The target is bacterial desulfoferrodoxin.

Target sequence: MPERLQVYKCEVCGNIVEVLNGGIGELVCCNQDMKLMSENTVDAAKEKHVPVIEKIDGGYKVKVGAVAHPMEEKHYIQWIELLADDKCYTQFLKPGQAPEAVFLIEAAKVVAREYCNIHGHWKAEN

Starting minibinder sequence: GEIESAVNVESDVDGEVIVILESKRGTWEIRSMESDSRYMYVFLQDGEIHIIVVKTKEELEALQ

Predicted complex (target, then binder):
């Protein structure tokens, strides 16, 4: 059952959606159930994928990860997301950009997430 | 069963589009995370959210 903030991917066409409000049922794309892209479940280099949250003046800087992830046309971080209270802030990225984002928001507790087009969904919290 | 709710989606402007589907059981809300997913028909049928991705606006209109 799809729940808020879950990310689903169609393994046929590559379509990706995020649930903002869900219910009973399934997400179907290309005549098959979409795959839940659970955070921190892919067997890949944690040092390049687990986001690092740095507190800065007026907000947070999120880097992916402790070792910079590749930002190449076929292998890059598609977005970085910051979750605070009931709000979600998203920075989409393109190949060639640095794998990082700045969020000027005031919150004590945050969760950072990122999505790698090859190695899936990853998160950390402060 | 019959389609309870449907929406046409064009996600070509800022890469993020919020899709709202209303049903007898409540309101679904999803957003597209693909900036290049330009045309989608999203509908609720038999308790499932169905997404059909097409390449052109003409193809999207033909699904109606």
């Amino acid at each position: 059952m799809p729940e808020r903030l879950q990310v689903y991917k169609c393994e046929v066409c590559g379509n990706i959606v995020e649930v903002l409000n869900g219910g009973i049922g399934e997400l179907v794309c290309c005549n098959q159930d979409m795959k839940l892209m659970s955070e921190n479940t892919v067997d890949a280099a944690k040092e390049k994928h687990v986001p690092v949250i740095e507190k800065i003046d007026g907000g947070y800087k999120v880097k992916v990860g402790a070792v910079a992830h590749p930002m190449e046309e076929k292998h890059y971080i598609q977005w970085i997301e910051l979750l605070a209270d009931d709000k979600c802030y998203t920075q989409f990225l393109k190949p060639g950009q640095a794998p990082e984002a700045v969020f000027l928001i005031e919150a004590a507790k945050v969760v950072a997430r990122e999505y790698c087009n090859i190695h899936g969904h990853w998160k950390a919290e402060n | 069963g019959e389609i309870e709710s449907a929406v046409n989606v064009e996600s070509d402007v800022d890469g993020e589009v919020i899709v709202i589907l209303e049903s007898k059981r409540g309101t679904w809300e999803i957003r597209s995370m693909e900036s290049d997913s330009r045309y989608m028909y999203v509908f609720l049928q038999d308790g499932e959210i169905h997404i059909i991705v097409v390449k052109t606006k003409e193809e999207l209109e033909a699904l109606q």

Every structure and outcome here is a computed prediction, and none has been measured in an experiment.

## Step 1: M33F

Problem: The starting design is our first template. Its Met33 pairs backbones with target Ile16 and packs against Ile16, Val17, Glu18, Trp79 and Phe92. Does M33F cost us anything in binding?

Solution: Yes, predicted binding drops, and we keep methionine. The variant has no reliable pose, but a rigid ring may fit this patch less well than a flexible chain.

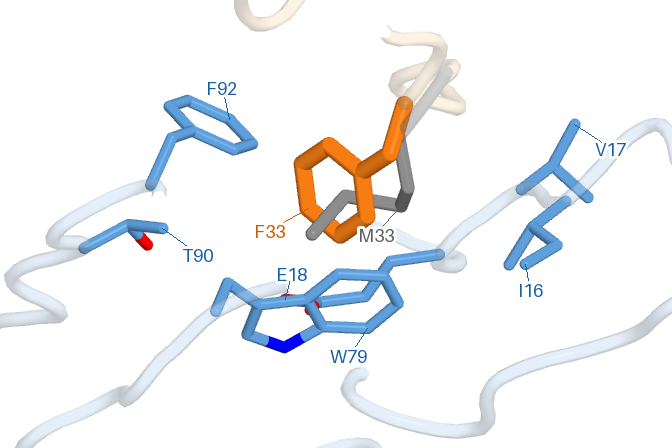
M33F beside target Ile16, Trp79 and Phe92, with the old side chain gray, the new one orange and target residues blue. Here and below, any dashes link polar atoms that lie close in one sampled model; only those that persist from model to model count as bonds in the text.

## Step 2: R31N

Problem: Binder Arg31 pairs backbones with target Glu18, forms salt bridges to Glu18 and Glu81, hydrogen-bonds to Thr90 and rests against Leu20. Does R31N improve binding?

Solution: No, predicted binding is far worse, and arginine stays. The complex cannot be modelled with confidence. Short, neutral asparagine probably lacks the reach and charge that these acids call for.

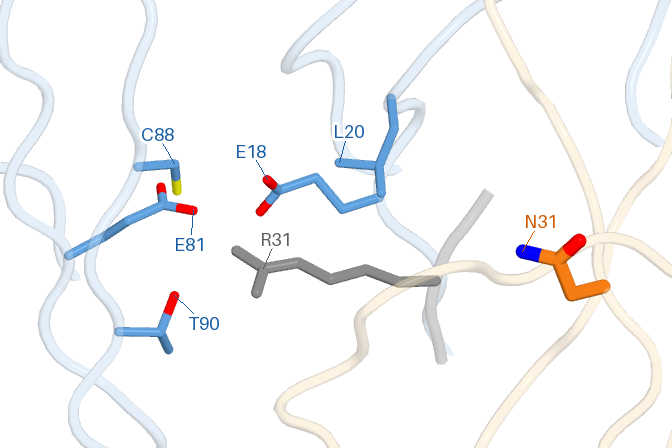
R31N, laid onto the template's pose, near target Glu18, Glu81 and Thr90.

## Step 3: R31H

Problem: Consider Arg31 again, bridging target Glu18 and Glu81. Is the effect of R31H on affinity positive, negative, or null?

Solution: Strongly negative in the prediction, so the template stands. No dependable pose emerges. Histidine is shorter than arginine and mostly uncharged, so it likely shares asparagine's shortcomings.

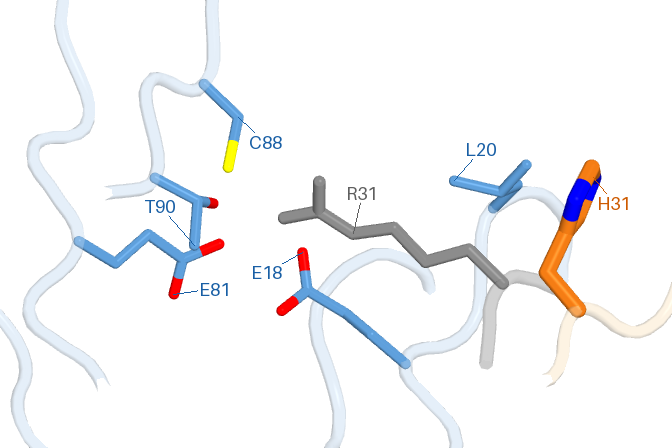
R31H near target Glu18, Leu20 and Glu81.

## Step 4: E29D

Problem: Binder Glu29 lies against target Leu20 and Asn21 and pairs with their backbone. Would E29D help or hurt the interaction?

Solution: It is predicted to hurt, and we keep glutamate. The new contacts are uncertain. Aspartate preserves the charge, so its shorter reach or weaker preference for strands may be responsible.

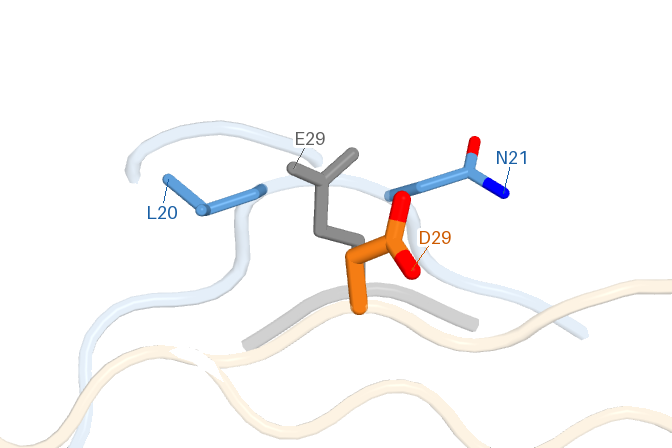
E29D beside target Leu20 and Asn21.

## Step 5: E48K

Problem: Binder Glu48 touches target Val28 and sits near target Asp33. Does E48K cost us any binding?

Solution: No, it gains predicted binding and joins the template. Lys48 still touches Val28, although binder Trp28 loses contact with target Pro2. Removing a negative charge near Asp33 probably relieves repulsion; no new salt bridge appears.

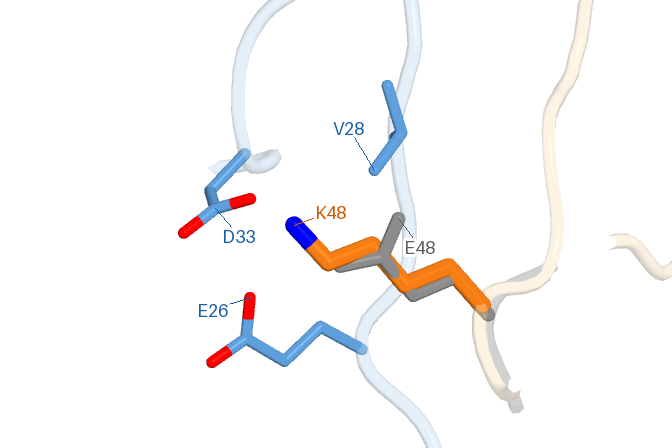
E48K with target Glu26, Val28 and Asp33.

## Step 6: I30T and I49L

Problem: Binder Ile30 contacts target Val17, while binder Ile49 rests on target Leu27 and pairs backbones with Glu26 and Val28. Do I30T and I49L together improve binding?

Solution: No, predicted binding falls sharply, and neither is kept. There is no trustworthy pose to inspect. Threonine is more polar than isoleucine and leucine favors strands less, but we cannot tell which matters here.

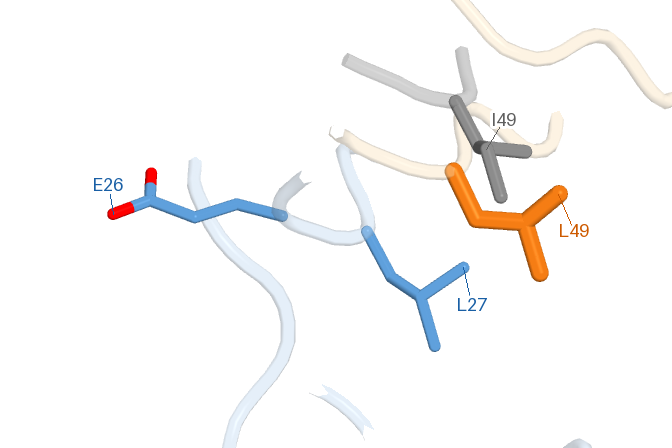
I49L, laid onto the template's pose, beside target Glu26 and Leu27.

## Step 7: D36A

Problem: Asp36, in a binder loop, makes no lasting contact with the target. Is the effect of D36A on affinity positive, negative, or null?

Solution: Positive, as modelled, and the template takes it. Ala36 settles against target Cys13 and its backbone hydrogen-bonds to Asn15, while binder Val53 loses contact with Asn15. A small, uncharged residue probably lets the loop approach more closely.

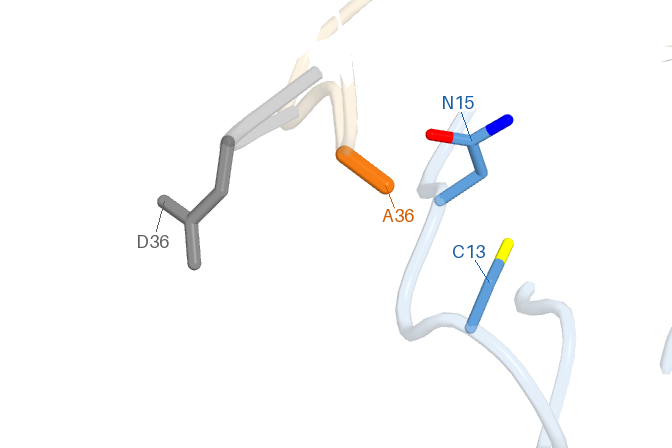
D36A beside target Cys13 and Asn15.

## Step 8: D14P

Problem: Asp14, in another binder loop, also has no steady partner on the target. Would D14P help or hurt?

Solution: It hurts predicted binding, so the template is unchanged. Pro14 reaches target Phe92, but binder Glu34 loses its backbone pairing and packing with target Ile16 and its hydrogen bond to Gln78. Those losses may outweigh the new contact.

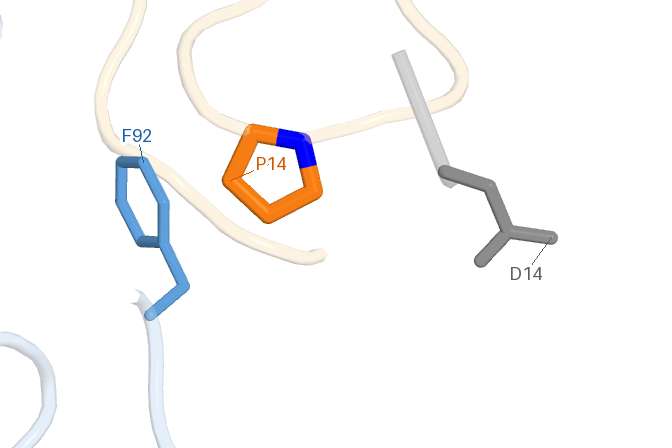
D14P near target Phe92, with the old binder laid onto the new pose.

## Step 9: E29N and I30V

Problem: Binder Glu29 pairs with and packs against target Leu20 and Asn21, and binder Ile30 touches target Val17 and Val19. Do E29N and I30V cost us anything?

Solution: Yes, computed binding weakens, and we drop both. Asn29 keeps the pairing but trades packing against Asn21 for a hydrogen bond to its backbone. Val30 touches Val17, Glu18 and Val19. These contacts neither explain the decline nor single out a mutation.

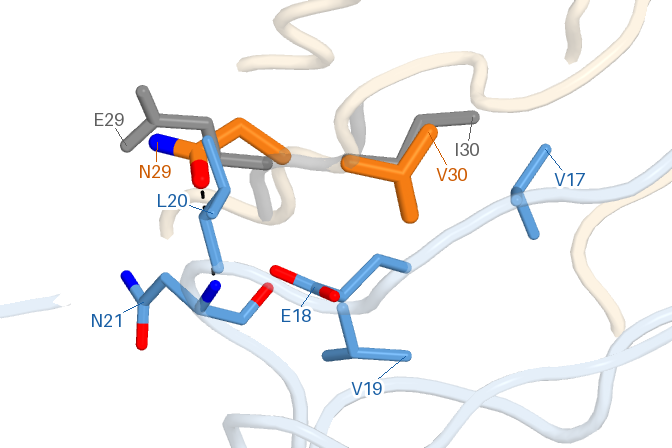
E29N and I30V along target Val17 through Asn21.

## Step 10: R31H

Problem: With Lys48 and Ala36 in the template, Arg31 still bridges target Glu18 and Glu81. Does R31H improve binding in this setting?

Solution: No, predicted binding is again far worse, and Arg31 remains. The variant cannot be placed reliably. Presumably the gains elsewhere cannot replace arginine's salt bridges.

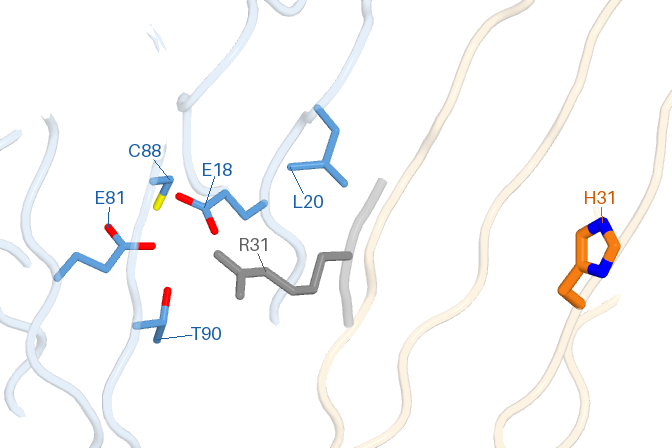
R31H, laid onto the template's pose, near target Glu18, Glu81 and Thr90.

## Step 11: M33F

Problem: Binder Met33 still lies among target Ile16, Val17, Glu18, Trp79 and Phe92. On this template, is the effect of M33F positive, negative, or null?

Solution: Strongly negative for predicted affinity, so methionine stays. Phe33 keeps most contacts but misses Val17, and binder Ala36 lets go of target Cys13 and Asn15. Binder Glu16, Trp28 and Arg31 gain packing against target Phe92, Pro2 and Glu18, respectively. The bulkier ring may shift the binder into a poorer fit.

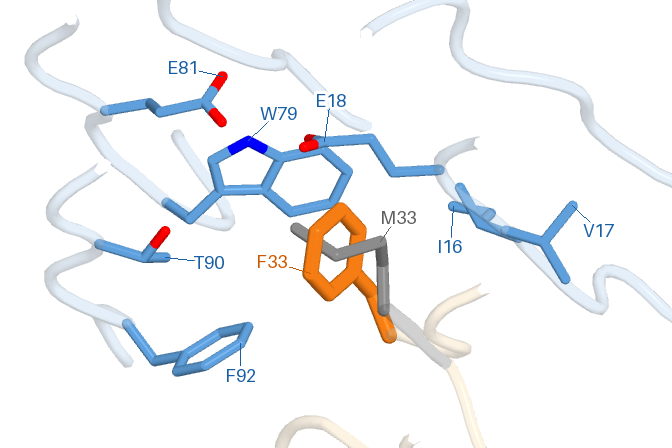
M33F among target Ile16, Val17, Trp79 and Phe92.

## Step 12: S35D and A36R

Problem: Binder Ser35 only grazes target Asn15, while Ala36 touches target Cys13 and bonds to Asn15 through its backbone. Would S35D with A36R help or hurt?

Solution: The pair hurts predicted binding badly and is set aside. Arg36 finds no steady partner, and binder Glu34 loses target Ile16 and Gln78. Asp35 does hydrogen-bond to target Tyr76, binder Asp14 forms a salt bridge to target Lys94, and binder Val53 regains Asn15. Arginine may be too large here, though Asp35 could also disturb the loop.

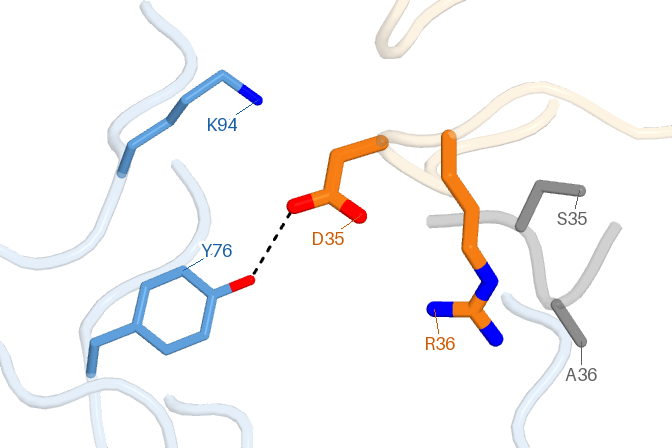
S35D and A36R with target Tyr76 and Lys94, the old binder laid onto the new pose.

## Step 13: R25M

Problem: Arg25, in a binder loop, just brushes target Ile24. Does R25M cost us any binding?

Solution: Yes, modelled binding declines, and we retain arginine. Met25 makes no stable contact, and binder Ile30 loses target Val19. The link is unclear, but the hydrophobic side chain seems to find nothing to bury itself against.

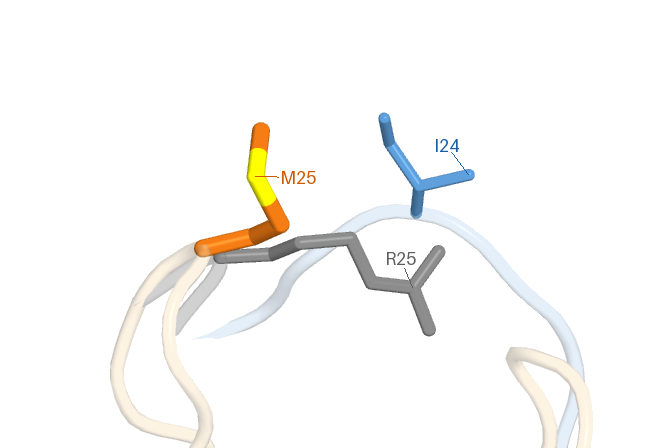
R25M near target Ile24.

## Step 14: S32N

Problem: Ser32 sits between Arg31 and Met33 on the binder strand, in faint contact with target Ile16. Does S32N improve binding?

Solution: No, it makes predicted binding worse and is not kept. Asn32 only skims Ile16 and Val17, while binder Lys48 gains a salt bridge to target Glu26. The contacts do not account for the loss; asparagine's low preference for strands might.

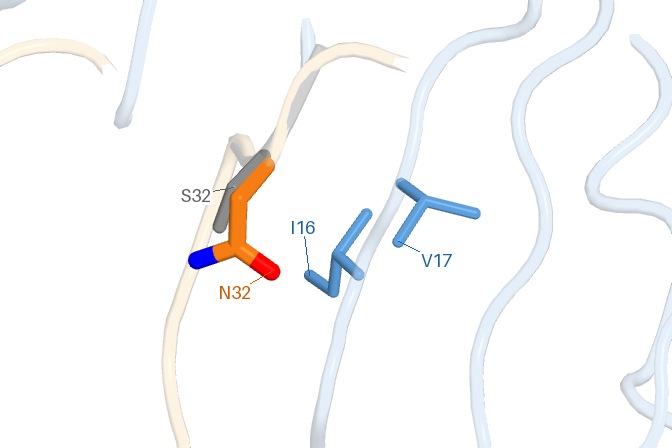
S32N beside target Ile16 and Val17.

## Step 15: S32F

Problem: Stay with Ser32, which hardly reaches target Ile16. Is the effect of S32F on affinity positive, negative, or null?

Solution: Positive in the prediction, and this becomes the template. Phe32 lies against target Asn15 and Val17. Binder Ile51 gains backbone pairing with target Cys30, although binder Ile30 loses its packing against Val17 and Val19. The ring probably covers surface that serine and asparagine leave open.

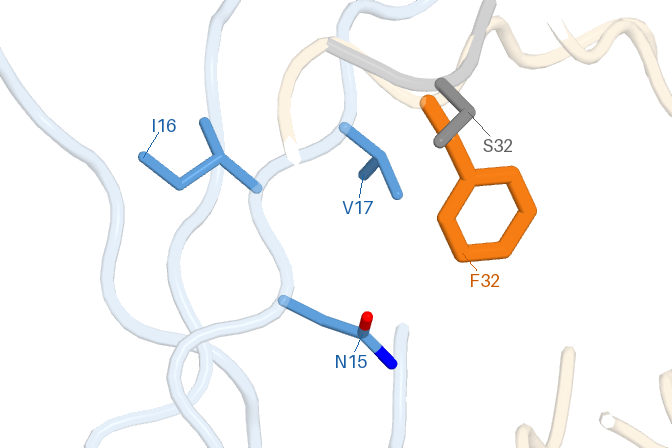
S32F with target Asn15, Ile16 and Val17.

## Step 16: D14P and A36S

Problem: Binder Asp14 now grazes target Lys94, and Ala36 holds target Cys13 and Asn15. Would D14P with A36S help or hurt?

Solution: Together they are predicted to help, and both enter the template. Pro14 meets target Phe92, and Ser36 keeps alanine's contacts while adding a hydrogen bond to Asn15. Binder Lys48 loses target Val28, but this time Glu34 keeps its partners. D14P alone hurt on an earlier template, so serine may supply the gain, or the new setting may suit proline; this step cannot separate them.

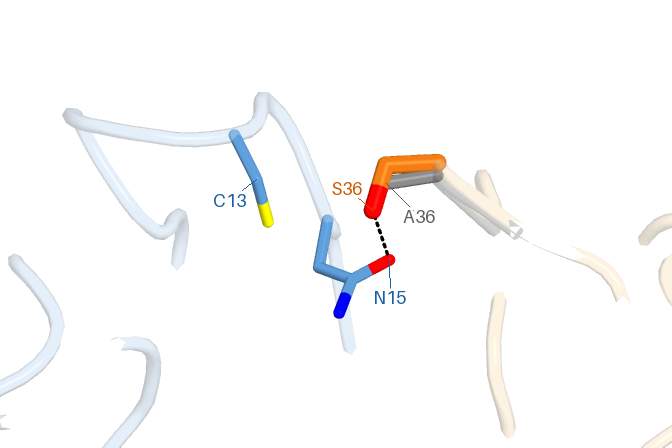
A36S beside target Cys13 and Asn15.

## What the target wants

The best design carries D14P, S32F, D36S and E48K relative to the start, and its predicted binding is far better.

Its sequence: GEIESAVNVESDVPGEVIVILESKRGTWEIRFMESSSRYMYVFLQDGKIHIIVVKTKEELEALQ

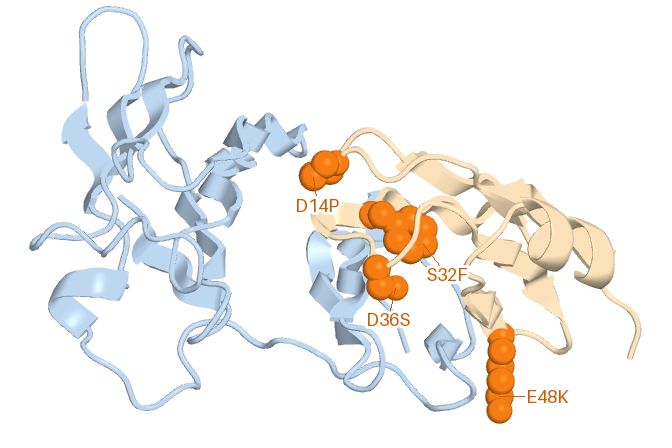
The final complex, with the target pale blue, the binder pale orange and side chains that differ from the start as orange spheres.

The predictions favor a binder that pairs its strands with the target's backbone. Binder Glu29, Arg31, Met33 and Glu34 run along target Ile16 to Asn21, while binder Ile49 and Ile51 run along target Glu26 to Cys30.

On that frame, they favor a long, positive arginine at binder position 31 for target Glu18 and Glu81, a flexible methionine at 33 for the patch around Trp79 and Phe92, and an aromatic ring at 32 over Asn15 and Val17. Position 36 does best small and uncharged, 48 prefers lysine to an acid near target Asp33, and 29 prefers glutamate to aspartate. Proline at 14 is supported only alongside Phe32 and Ser36.

The predictions argue most strongly against shorter, neutral residues at 31, phenylalanine at 33, and the pairs I30T with I49L and S35D with A36R. They also disfavor asparagine at 32, methionine at 25, and E29N with I30V.